Client: The target is a type II toxin-antitoxin system HicA family toxin from a Deltaproteobacteria bacterium: MNYTGKHLTKAALKLGYMIKEGGKHILVFDPTTGRLISIFPRGKIKKKGTLAAILKQLGVTEAELKNLI

The starting antibody Fv, numbered sequentially along each chain, is: VH: QVQLQESGPGLVAPSQSLSITCTVSGFSLSISDINWVRQPPGKGLEWLGMIEYKGKTYYNSALKSRLSISKDNSKSQVFLKMNSLHTDDTARYYCARDFLGGLDYWGQGTTLTVSS VL: DIVLTQSPASLSASVGETVTITCRASGNLKLNIAWYQQKQGKSPQLLVYYSDFLADGVPSRFSGSGSGTQYSLKINSLQPDDFGSYYCQHNPQYVGTFGGGTKLEIK

A model of the two together, with the target as the first chain:
């Protein structure tokens, strides 16, 4: 598990999502509708299941994520 | 600038029906979710229901049998209808936009009084 | 259905004090809670969304916190303009539930 919230934020911005950063969590929104797409911690994503869920919510594979970060 | 404004009949007799119109500007209903909330005098906020951007509706389960929400995207209007009114329905009625996890813009509200 | 129990129902405080209002839920909200301020005779205004994110234009003396079933709104250094009613809301897509409110009055 090598990914942090900063990596996911960079990818989300490149995918065209809106980002709101808090002290502990990052929110990802569809900029058109304002609907929540994903929420993740700023720090390291510790569980593979959590990462897989976030990637599904962002609409990318891990390979695509690596190309965005 | 984002604005919402409610308009309604003001005074209605018991057993009749309420119809309130929410007119919006500064954003498009075709991509926005609108909620309805009411507040009886001196009391708290009560969620009534919502219409999501594609037109599907959801209602407070306690009121569902009496409520209907619809909209006309081309007129920038959302409609709230409530049947079988009784005096407990006396309240200020609001429409509000749901954006980024909260109701970020509210109308000024319109007062409904249900009285003989 | 999620039930929100807000406490206290009313609260008196002086300008300059710090106050905390709590919202307890009957189930896990997964941070999906908003806070609103309503001044007498006015529409509610969004203060906080997703537990601890400030809405645009809200002063930093307001802060939200919490997780799971218990959430709080904290107001540091109360100003005269902060007196009014406060509501929490669980606002998942397609459902909205409000707490009972907290009336904050000047002592």
């Amino acid at each position: 598990m090598n990914y942090t919230g900063k990596h996911l934020t960079k990818a989300a911005l490149k995918l065209g999502y809106m980002i709101k950063e808090g002290g502990k969590h990052i929110l990802v929104f569809d900029p058109t509708t304002g609907r929540l797409i994903s929420i993740f911690p700023r720090g390291k994503i510790k569980k593979k299941g959590t990462l897989a869920a976030i990637l599904k919510q962002l609409g990318v594979t891990e390979a695509e994520l690596k190309n965005l970060i | 600038q984002v604005q919402l404004q409610e308009s309604g009949p003001g005074l209605v007799a018991p057993s009749q029906s309420l119809s309130i119109t929410c007119t919006v500007s500064g954003f498009s209903l075709s991509i926005s979710d609108i909620n309805w909330v009411r507040q009886p005098p001196g009391k708290g906020l009560e969620w009534l229901g919502m219409i999501e951007y594609k037109g599907k509706t959801y209602y407070n389960s306690a009121l569902k049998s009496r409520l209907s929400i619809s909209k006309d995207n081309s007129k920038s209007q959302v409609f709230l209808k409530m049947n079988s009114l009784h005096t407990d329905d006396t309240a200020r009625y609001y429409c509000a936009r749901d954006f980024l996890g909260g109701l970020d813009y509210w109308g000024q509200g319109t007062t409904l009084t249900v009285s003989s | 259905d999620i039930v929100l129990t807000q406490s206290p129902a009313s609260l008196s405080a002086s300008v300059g004090e710090t106050v905390t209002i709590t919202c307890r839920a009957s189930g896990n909200l997964k941070l999906n809670i908003a806070w609103y301020q309503q001044k007498q005779g006015k529409s509610p205004q969004l203060l906080v969304y997703y537990s601890d994110f400030l809405a645009d234009g809200v002063p930093s003396r307001f802060s939200g916190s919490g997780s799971g079933t218990q959430y709080s709104l904290k107001i540091n250094s109360l100003q005269p303009d902060d007196f009014g009613s406060y509501y929490c809301q669980h606002n998942p897509q397609y459902v909205g539930t409000f707490g009972g409110g907290t009336k904050l009055e000047i002592k």

Consultant: Every structure and outcome here is a computed prediction, not a measurement.

Client: Is VH L100R with VL Y94F deleterious to binding?

Consultant: Yes, it is predicted to be severely so. VH L100 rests against target F29, while VL Y94 has no stable contact. The variant cannot be placed reliably on the target. Putting a charge against an aromatic ring is the likelier cause, though the two mutations are not separated.

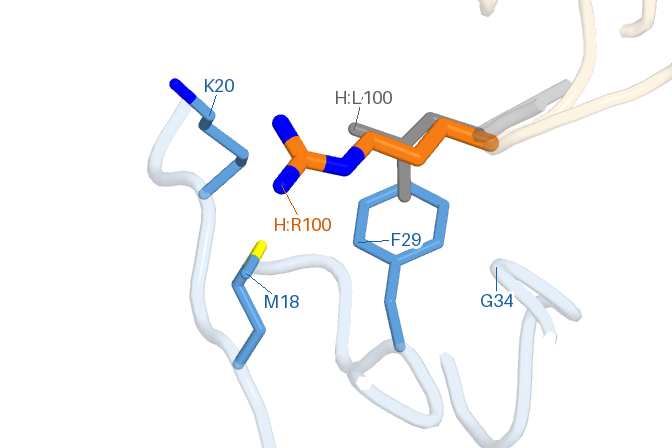
VH L100R near target M18, K20, F29 and G34, with the old side chain gray, the new one orange and target residues blue. These views use one predicted model apiece and draw its polar contacts as dashes; the text goes by what most predictions agree on, which may be fewer bonds.

Client: Could VH L100F with VL Y49E cost the binder some grip?

Consultant: Yes, the predicted grip loosens greatly, and no dependable binding mode remains. Phenylalanine may be too bulky where VH L100 meets target F29, and glutamate puts a charge where the framework residue VL Y49 touches hydrophobic target L27. Either could be responsible.

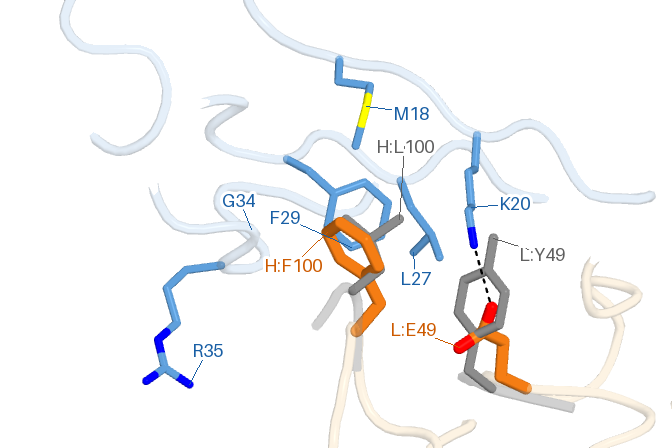
VH L100F and VL Y49E near target M18, K20, L27, F29, G34 and R35.

Client: How would VH I31Y with VL F53Y change the interaction?

Consultant: It likely wouldn't change it, so neither is kept. VH Y31 leans on target T32, which isoleucine only grazes. VL F53 lies across target K20, E21, G22, H25 and L27; tyrosine keeps much of that and hydrogen-bonds to the backbone of target K20, G23 and H25. However, VL Y49 loses target L27, perhaps offsetting the gain.

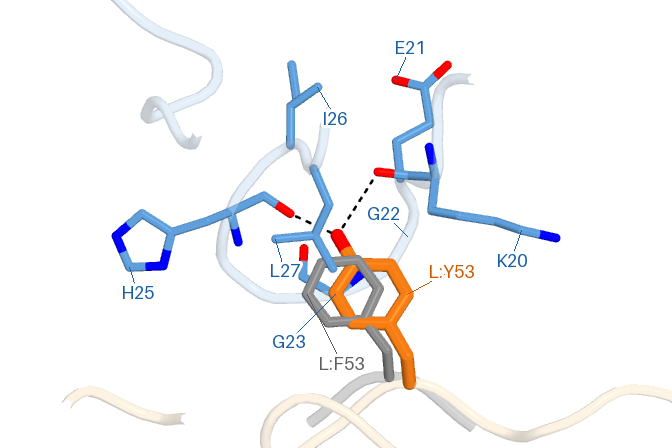
VL F53Y beside target K20 to G23 and H25 to L27.

Client: Does VH Y53G with VL F53I improve complementarity?

Consultant: No, predicted binding is about unchanged. VL I53 still covers target E21, G22 and L27, although VL Y49 loses its contact there. Glycine gives up most of VH Y53's contact with target R35, but VH E52 gains a salt bridge to that arginine, which may compensate.

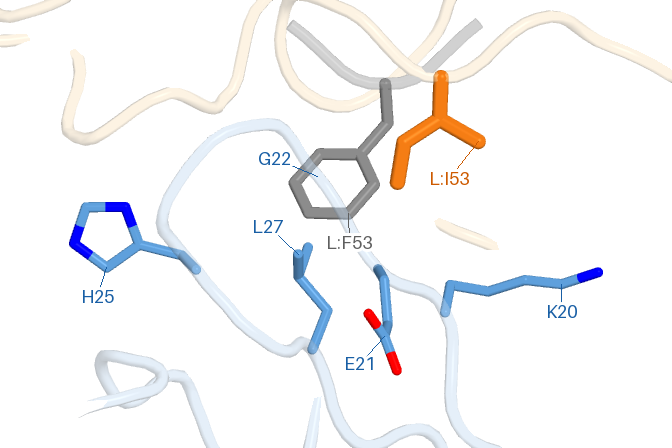
VL F53I beside target K20, E21, G22, H25 and L27.

Client: Is the variant with VH D33P and VL Y49F expected to keep, gain or lose binding?

Consultant: It is likely to lose binding, and its placement becomes uncertain. Proline removes the charge that pairs VH D33 with target R35 and may distort CDR-H1. That seems more disruptive than removing a hydroxyl from VL Y49 beside target L27, but this is an inference.

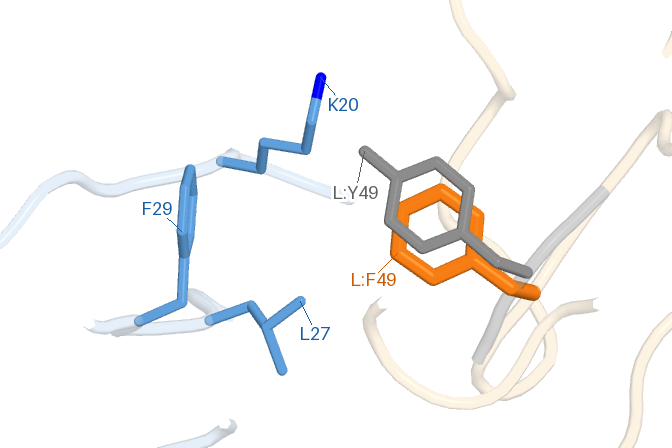
VL Y49F near target K20, L27 and F29.

Client: Is VH I31L with VH F99Y deleterious?

Consultant: No, it is predicted to be neutral. VH L31 settles against target T32. VH Y99 keeps the ring's contact with target G34, adds T33 and hydrogen-bonds to the backbone of P31. Such a bond may merely replace one to water. The working design is still the starting sequence.

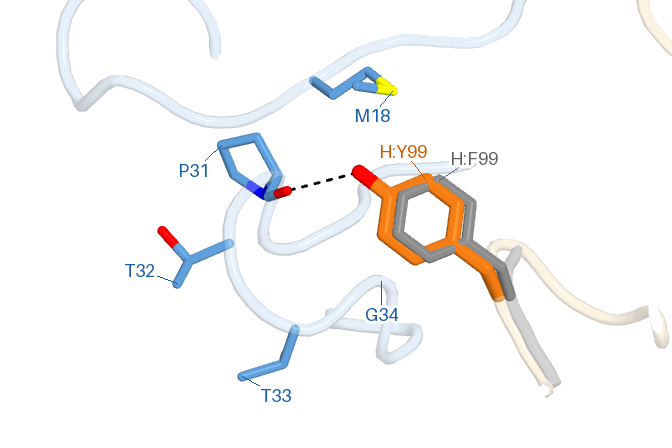
VH F99Y near target M18 and P31 to G34.

Client: Could VH Y53W with VL F53V loosen the hold on the target?

Consultant: Yes, the modelled hold loosens. Tryptophan may crowd target R35 where VH Y53 fits, and valine offers less surface than VL F53 to the target stretch from K20 to L27. With no trustworthy structure for the variant, both explanations are tentative.

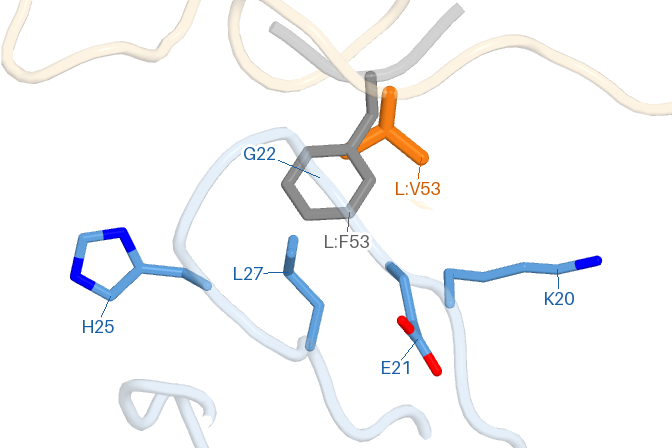
VL F53V beside target K20, E21, G22, H25 and L27.

Client: What would VH G101L with VL P92S do to the interaction?

Consultant: It is predicted to strengthen it, and both mutations enter the working design. VH G101 has no lasting contact, whereas leucine reaches from CDR-H3 to target F29 and L36. Covering that hydrophobic patch plausibly outweighs two lost contacts, VL L31 with target H25 and VL Y50 with target L36. VL position 92 makes no stable contact either way, though it could act indirectly.

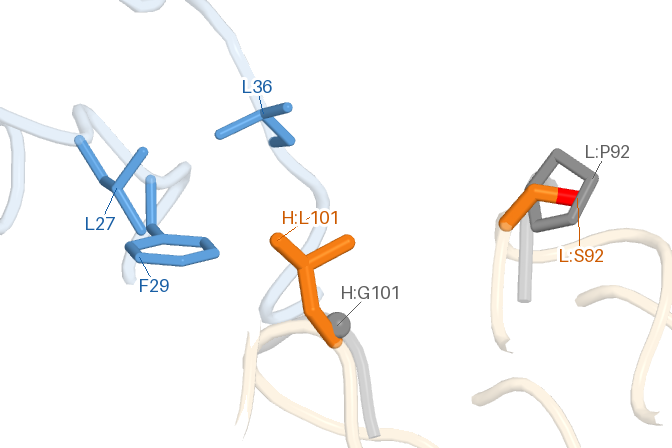
VH G101L and VL P92S, shown with target L27, F29 and L36.

Client: Does VH Y53V with VH L101F improve the fit?

Consultant: No, predicted binding worsens sharply, leaving no reliable arrangement. A rigid ring may not fit where VH L101 meets target F29 and L36. Valine also removes the VH Y53 ring from target R35, but glycine is tolerated there in an earlier variant, so I suspect the phenylalanine more.

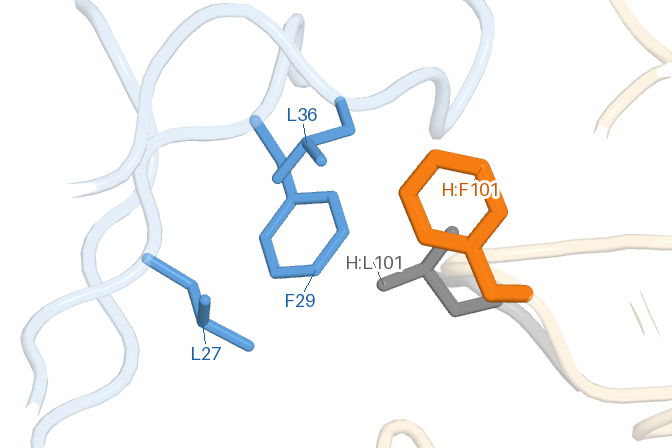
VH L101F, overlaid on the working design's pose, with target L27, F29 and L36.

Client: Should VH L100D with VL F53L keep, gain or lose binding?

Consultant: It is likely to lose a great deal. VH L100 now nestles against target M18, F29 and G34, with a hydrogen bond between its backbone and that of G34. Aspartate is probably costly to bury there. VL L53 also gives up a broad aromatic contact, but the variant's own contacts are too uncertain to read.

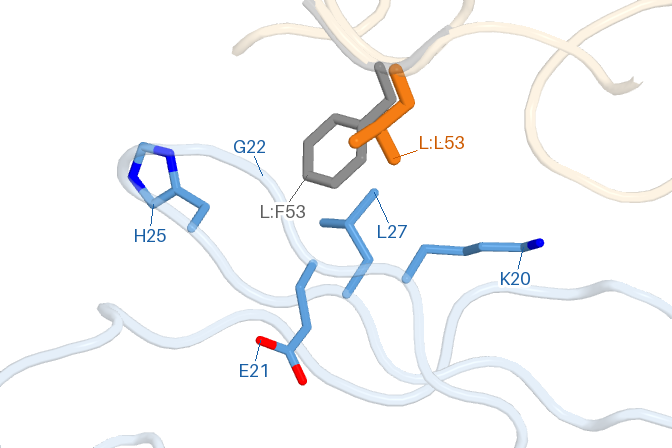
VL F53L, overlaid on the working design's pose, with target K20, E21, G22, H25 and L27.

Client: Is VH I31N with VL Y94N harmful to binding?

Consultant: No, it is predicted to be advantageous, and both are carried forward. VH position 31 touches target T32 before and after, and VL position 94 has no steady partner in either form. A small polar residue may suit the threonine, but the contacts do not explain the gain.

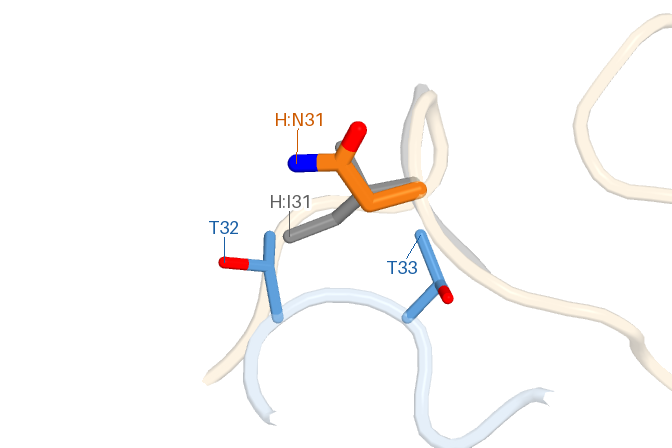
VH I31N beside target T32 and T33.

Client: Could VL Y49I with VL Y50S cost some grip?

Consultant: Yes, the computed grip weakens. Both tyrosines lie against target L27, and VL Y50 also reaches target I39. Afterwards VL I49 touches target K20 instead, and VL S50 only brushes L27. Uncovering these hydrophobic strand residues probably accounts for the loss.

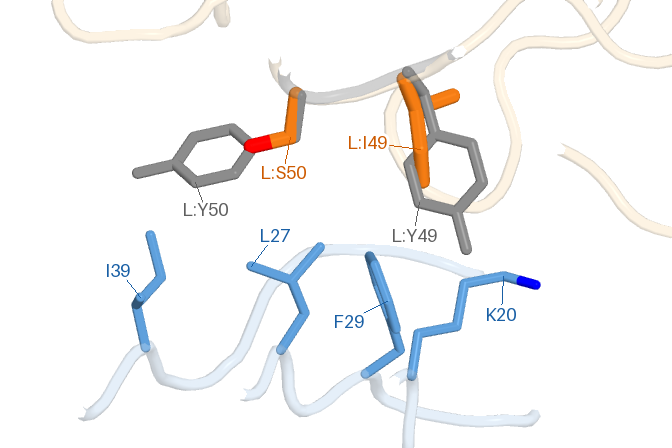
VL Y49I and Y50S near target K20, L27, F29 and I39.

Client: How would VH L100A with VL Q93R affect the interaction?

Consultant: It likely wouldn't change it, and the working design stays as it is. VH A100 retains target F29 and the backbone bond to G34, while VH F99 takes over the contact with target M18. VL R93 brings a positive charge close to target R35, which glutamine hardly touches, yet the pair shows no clear net penalty.

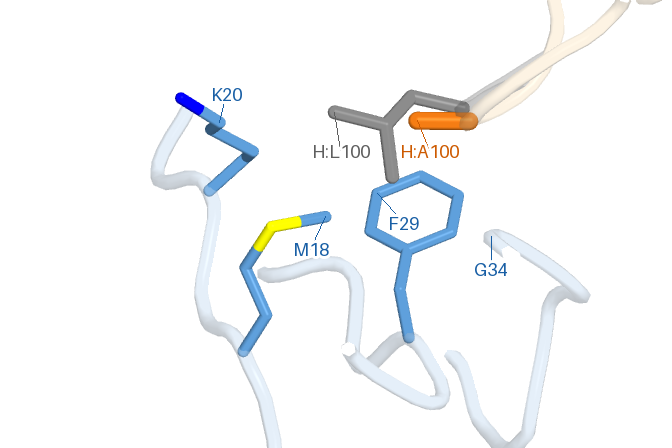
VH L100A near target M18, K20, F29 and G34.

Client: Does VH L100Y with VL Y49H make the surfaces more complementary?

Consultant: No, predicted binding is far worse, with no convincing placement. Like phenylalanine, tyrosine may be too large for the site VH L100 occupies by target M18, F29 and G34. Histidine also offers target L27 a smaller, more polar ring than VL Y49, so the blame may be shared.

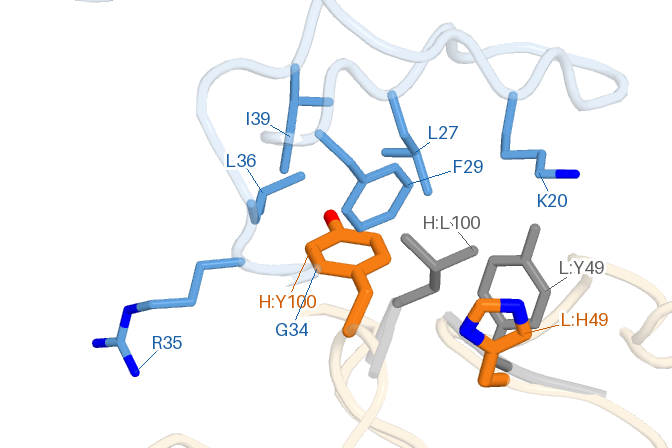
VH L100Y and VL Y49H, overlaid on the working design's pose, with target residues including L27, F29 and G34.

Client: Is VH N31L with VL D52T expected to keep, gain or lose binding?

Consultant: It is expected to lose binding. VH L31 touches target T33 as well as T32, but VL T52 drops aspartate's faint contact with target G23, and neighbouring VL F53 loses target H25. The cause could be a shift in CDR-L2, a preference for asparagine at VH position 31, or both.

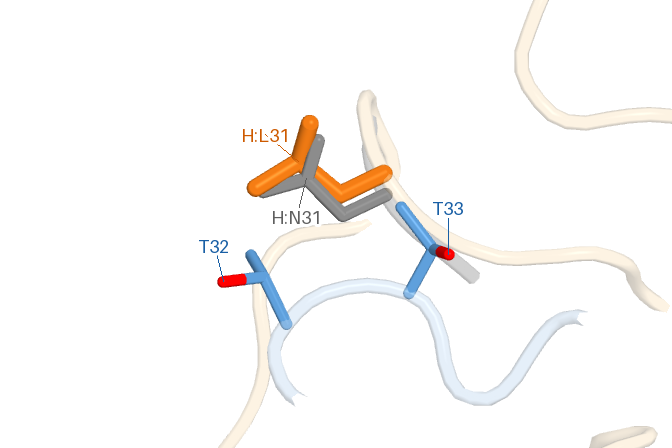
VH N31L beside target T32 and T33.

Client: Is VL L31R with VL N32F deleterious?

Consultant: No, predicted binding improves, and both join the working design. VL R31 lies against target H25, which leucine only skims, and VL Y50 gains that histidine too. VL F32 covers target L36 and I39, where asparagine has no stable contact. CDR-L1 seems to extend the hydrophobic interface, though neither mutation can be credited alone.

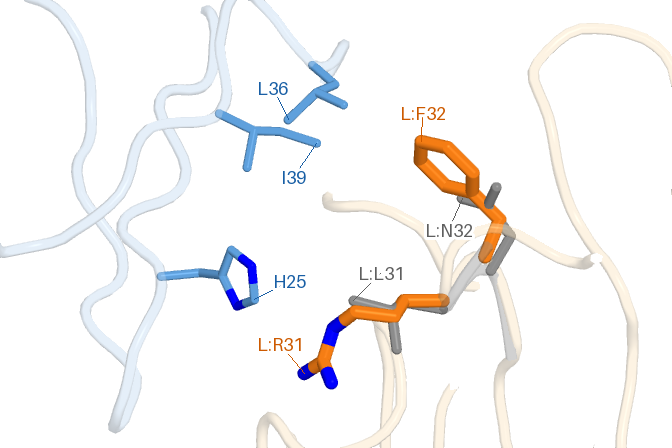
VL L31R and N32F near target H25, L36 and I39.

Client: Could VL I33L with VL V95P cost the binder some of its hold?

Consultant: Yes, the predicted hold slackens. Neither position steadily touches the target before or after, so the contacts offer no explanation. A change in loop shape or internal packing is possible.

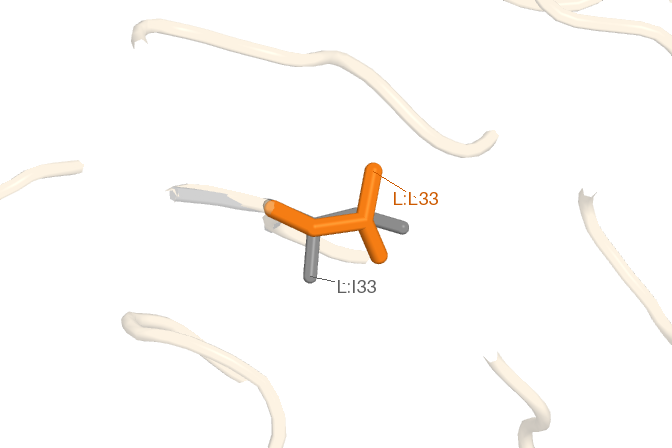
VL I33L, with no target residue close enough to be drawn.

Client: How would VH F99Y with VL F53S change the interaction?

Consultant: It is predicted to weaken it. VH Y99 keeps target T33 and G34 and again bonds to the P31 backbone. VL S53 trades the ring's broad contact for a hydrogen bond to the backbone of target E21. VL Y50 gains target G22 and VL D52 bonds to the target G23 backbone, but VL R31 and Y50 lose target H25, and VL Y49 loses target L27. Since VH F99Y also appears in a neutral variant, serine is the likelier cause.

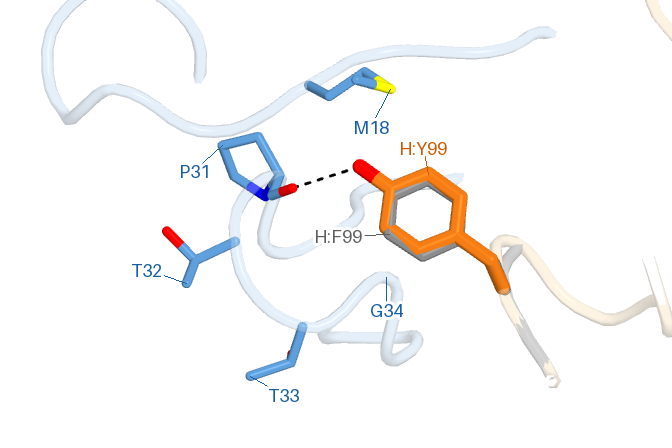
VH F99Y near target M18 and P31 to G34.

Client: Which design comes out best overall?

Consultant: The working design carrying VH I31N and G101L with VL L31R, N32F, P92S and Y94N. It is predicted to bind far better than the start, with a confidently modelled interface. Its sequence is: VH: QVQLQESGPGLVAPSQSLSITCTVSGFSLSNSDINWVRQPPGKGLEWLGMIEYKGKTYYNSALKSRLSISKDNSKSQVFLKMNSLHTDDTARYYCARDFLLGLDYWGQGTTLTVSS VL: DIVLTQSPASLSASVGETVTITCRASGNLKRFIAWYQQKQGKSPQLLVYYSDFLADGVPSRFSGSGSGTQYSLKINSLQPDDFGSYYCQHNSQNVGTFGGGTKLEIK

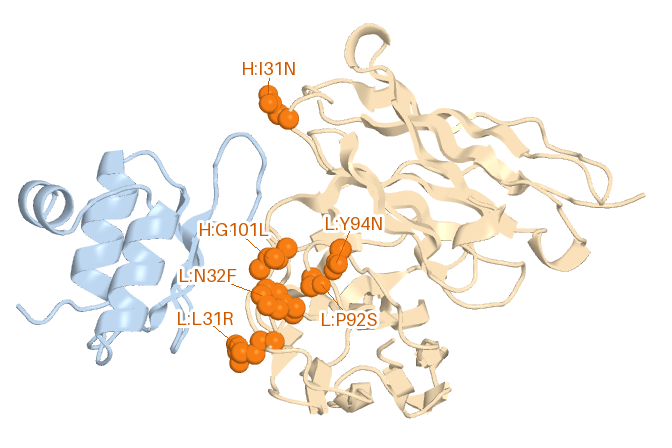
The whole final complex, with the target pale blue, the binder pale orange and the side chains that differ from the start as orange spheres.

Client: What does this target want from a binder?

Consultant: The predictions favor hydrophobic cover for target M18, L27, F29, L36 and I39, supplied by leucines at VH 100 and 101 and aromatic rings at VL 32, 49, 50 and 53. Around that patch, acidic VH D33 and E52 pair with target R35, and VL D56 with target K20. VL R31 meets target H25, while VH N31, Y53 and F99 line the target loop from T32 to R35.

Because the mutations come in pairs, rules for single positions are inferences. Alanine appears tolerable at VH 100, as do tyrosine and isoleucine at VL 53. The predictions argue against charged or aromatic residues at VH 100, phenylalanine at VH 101, proline at VH 33, and replacing the tyrosines at VL 49 and 50. They also favor keeping broad packing at VL 53 over trading it for a hydrogen bond.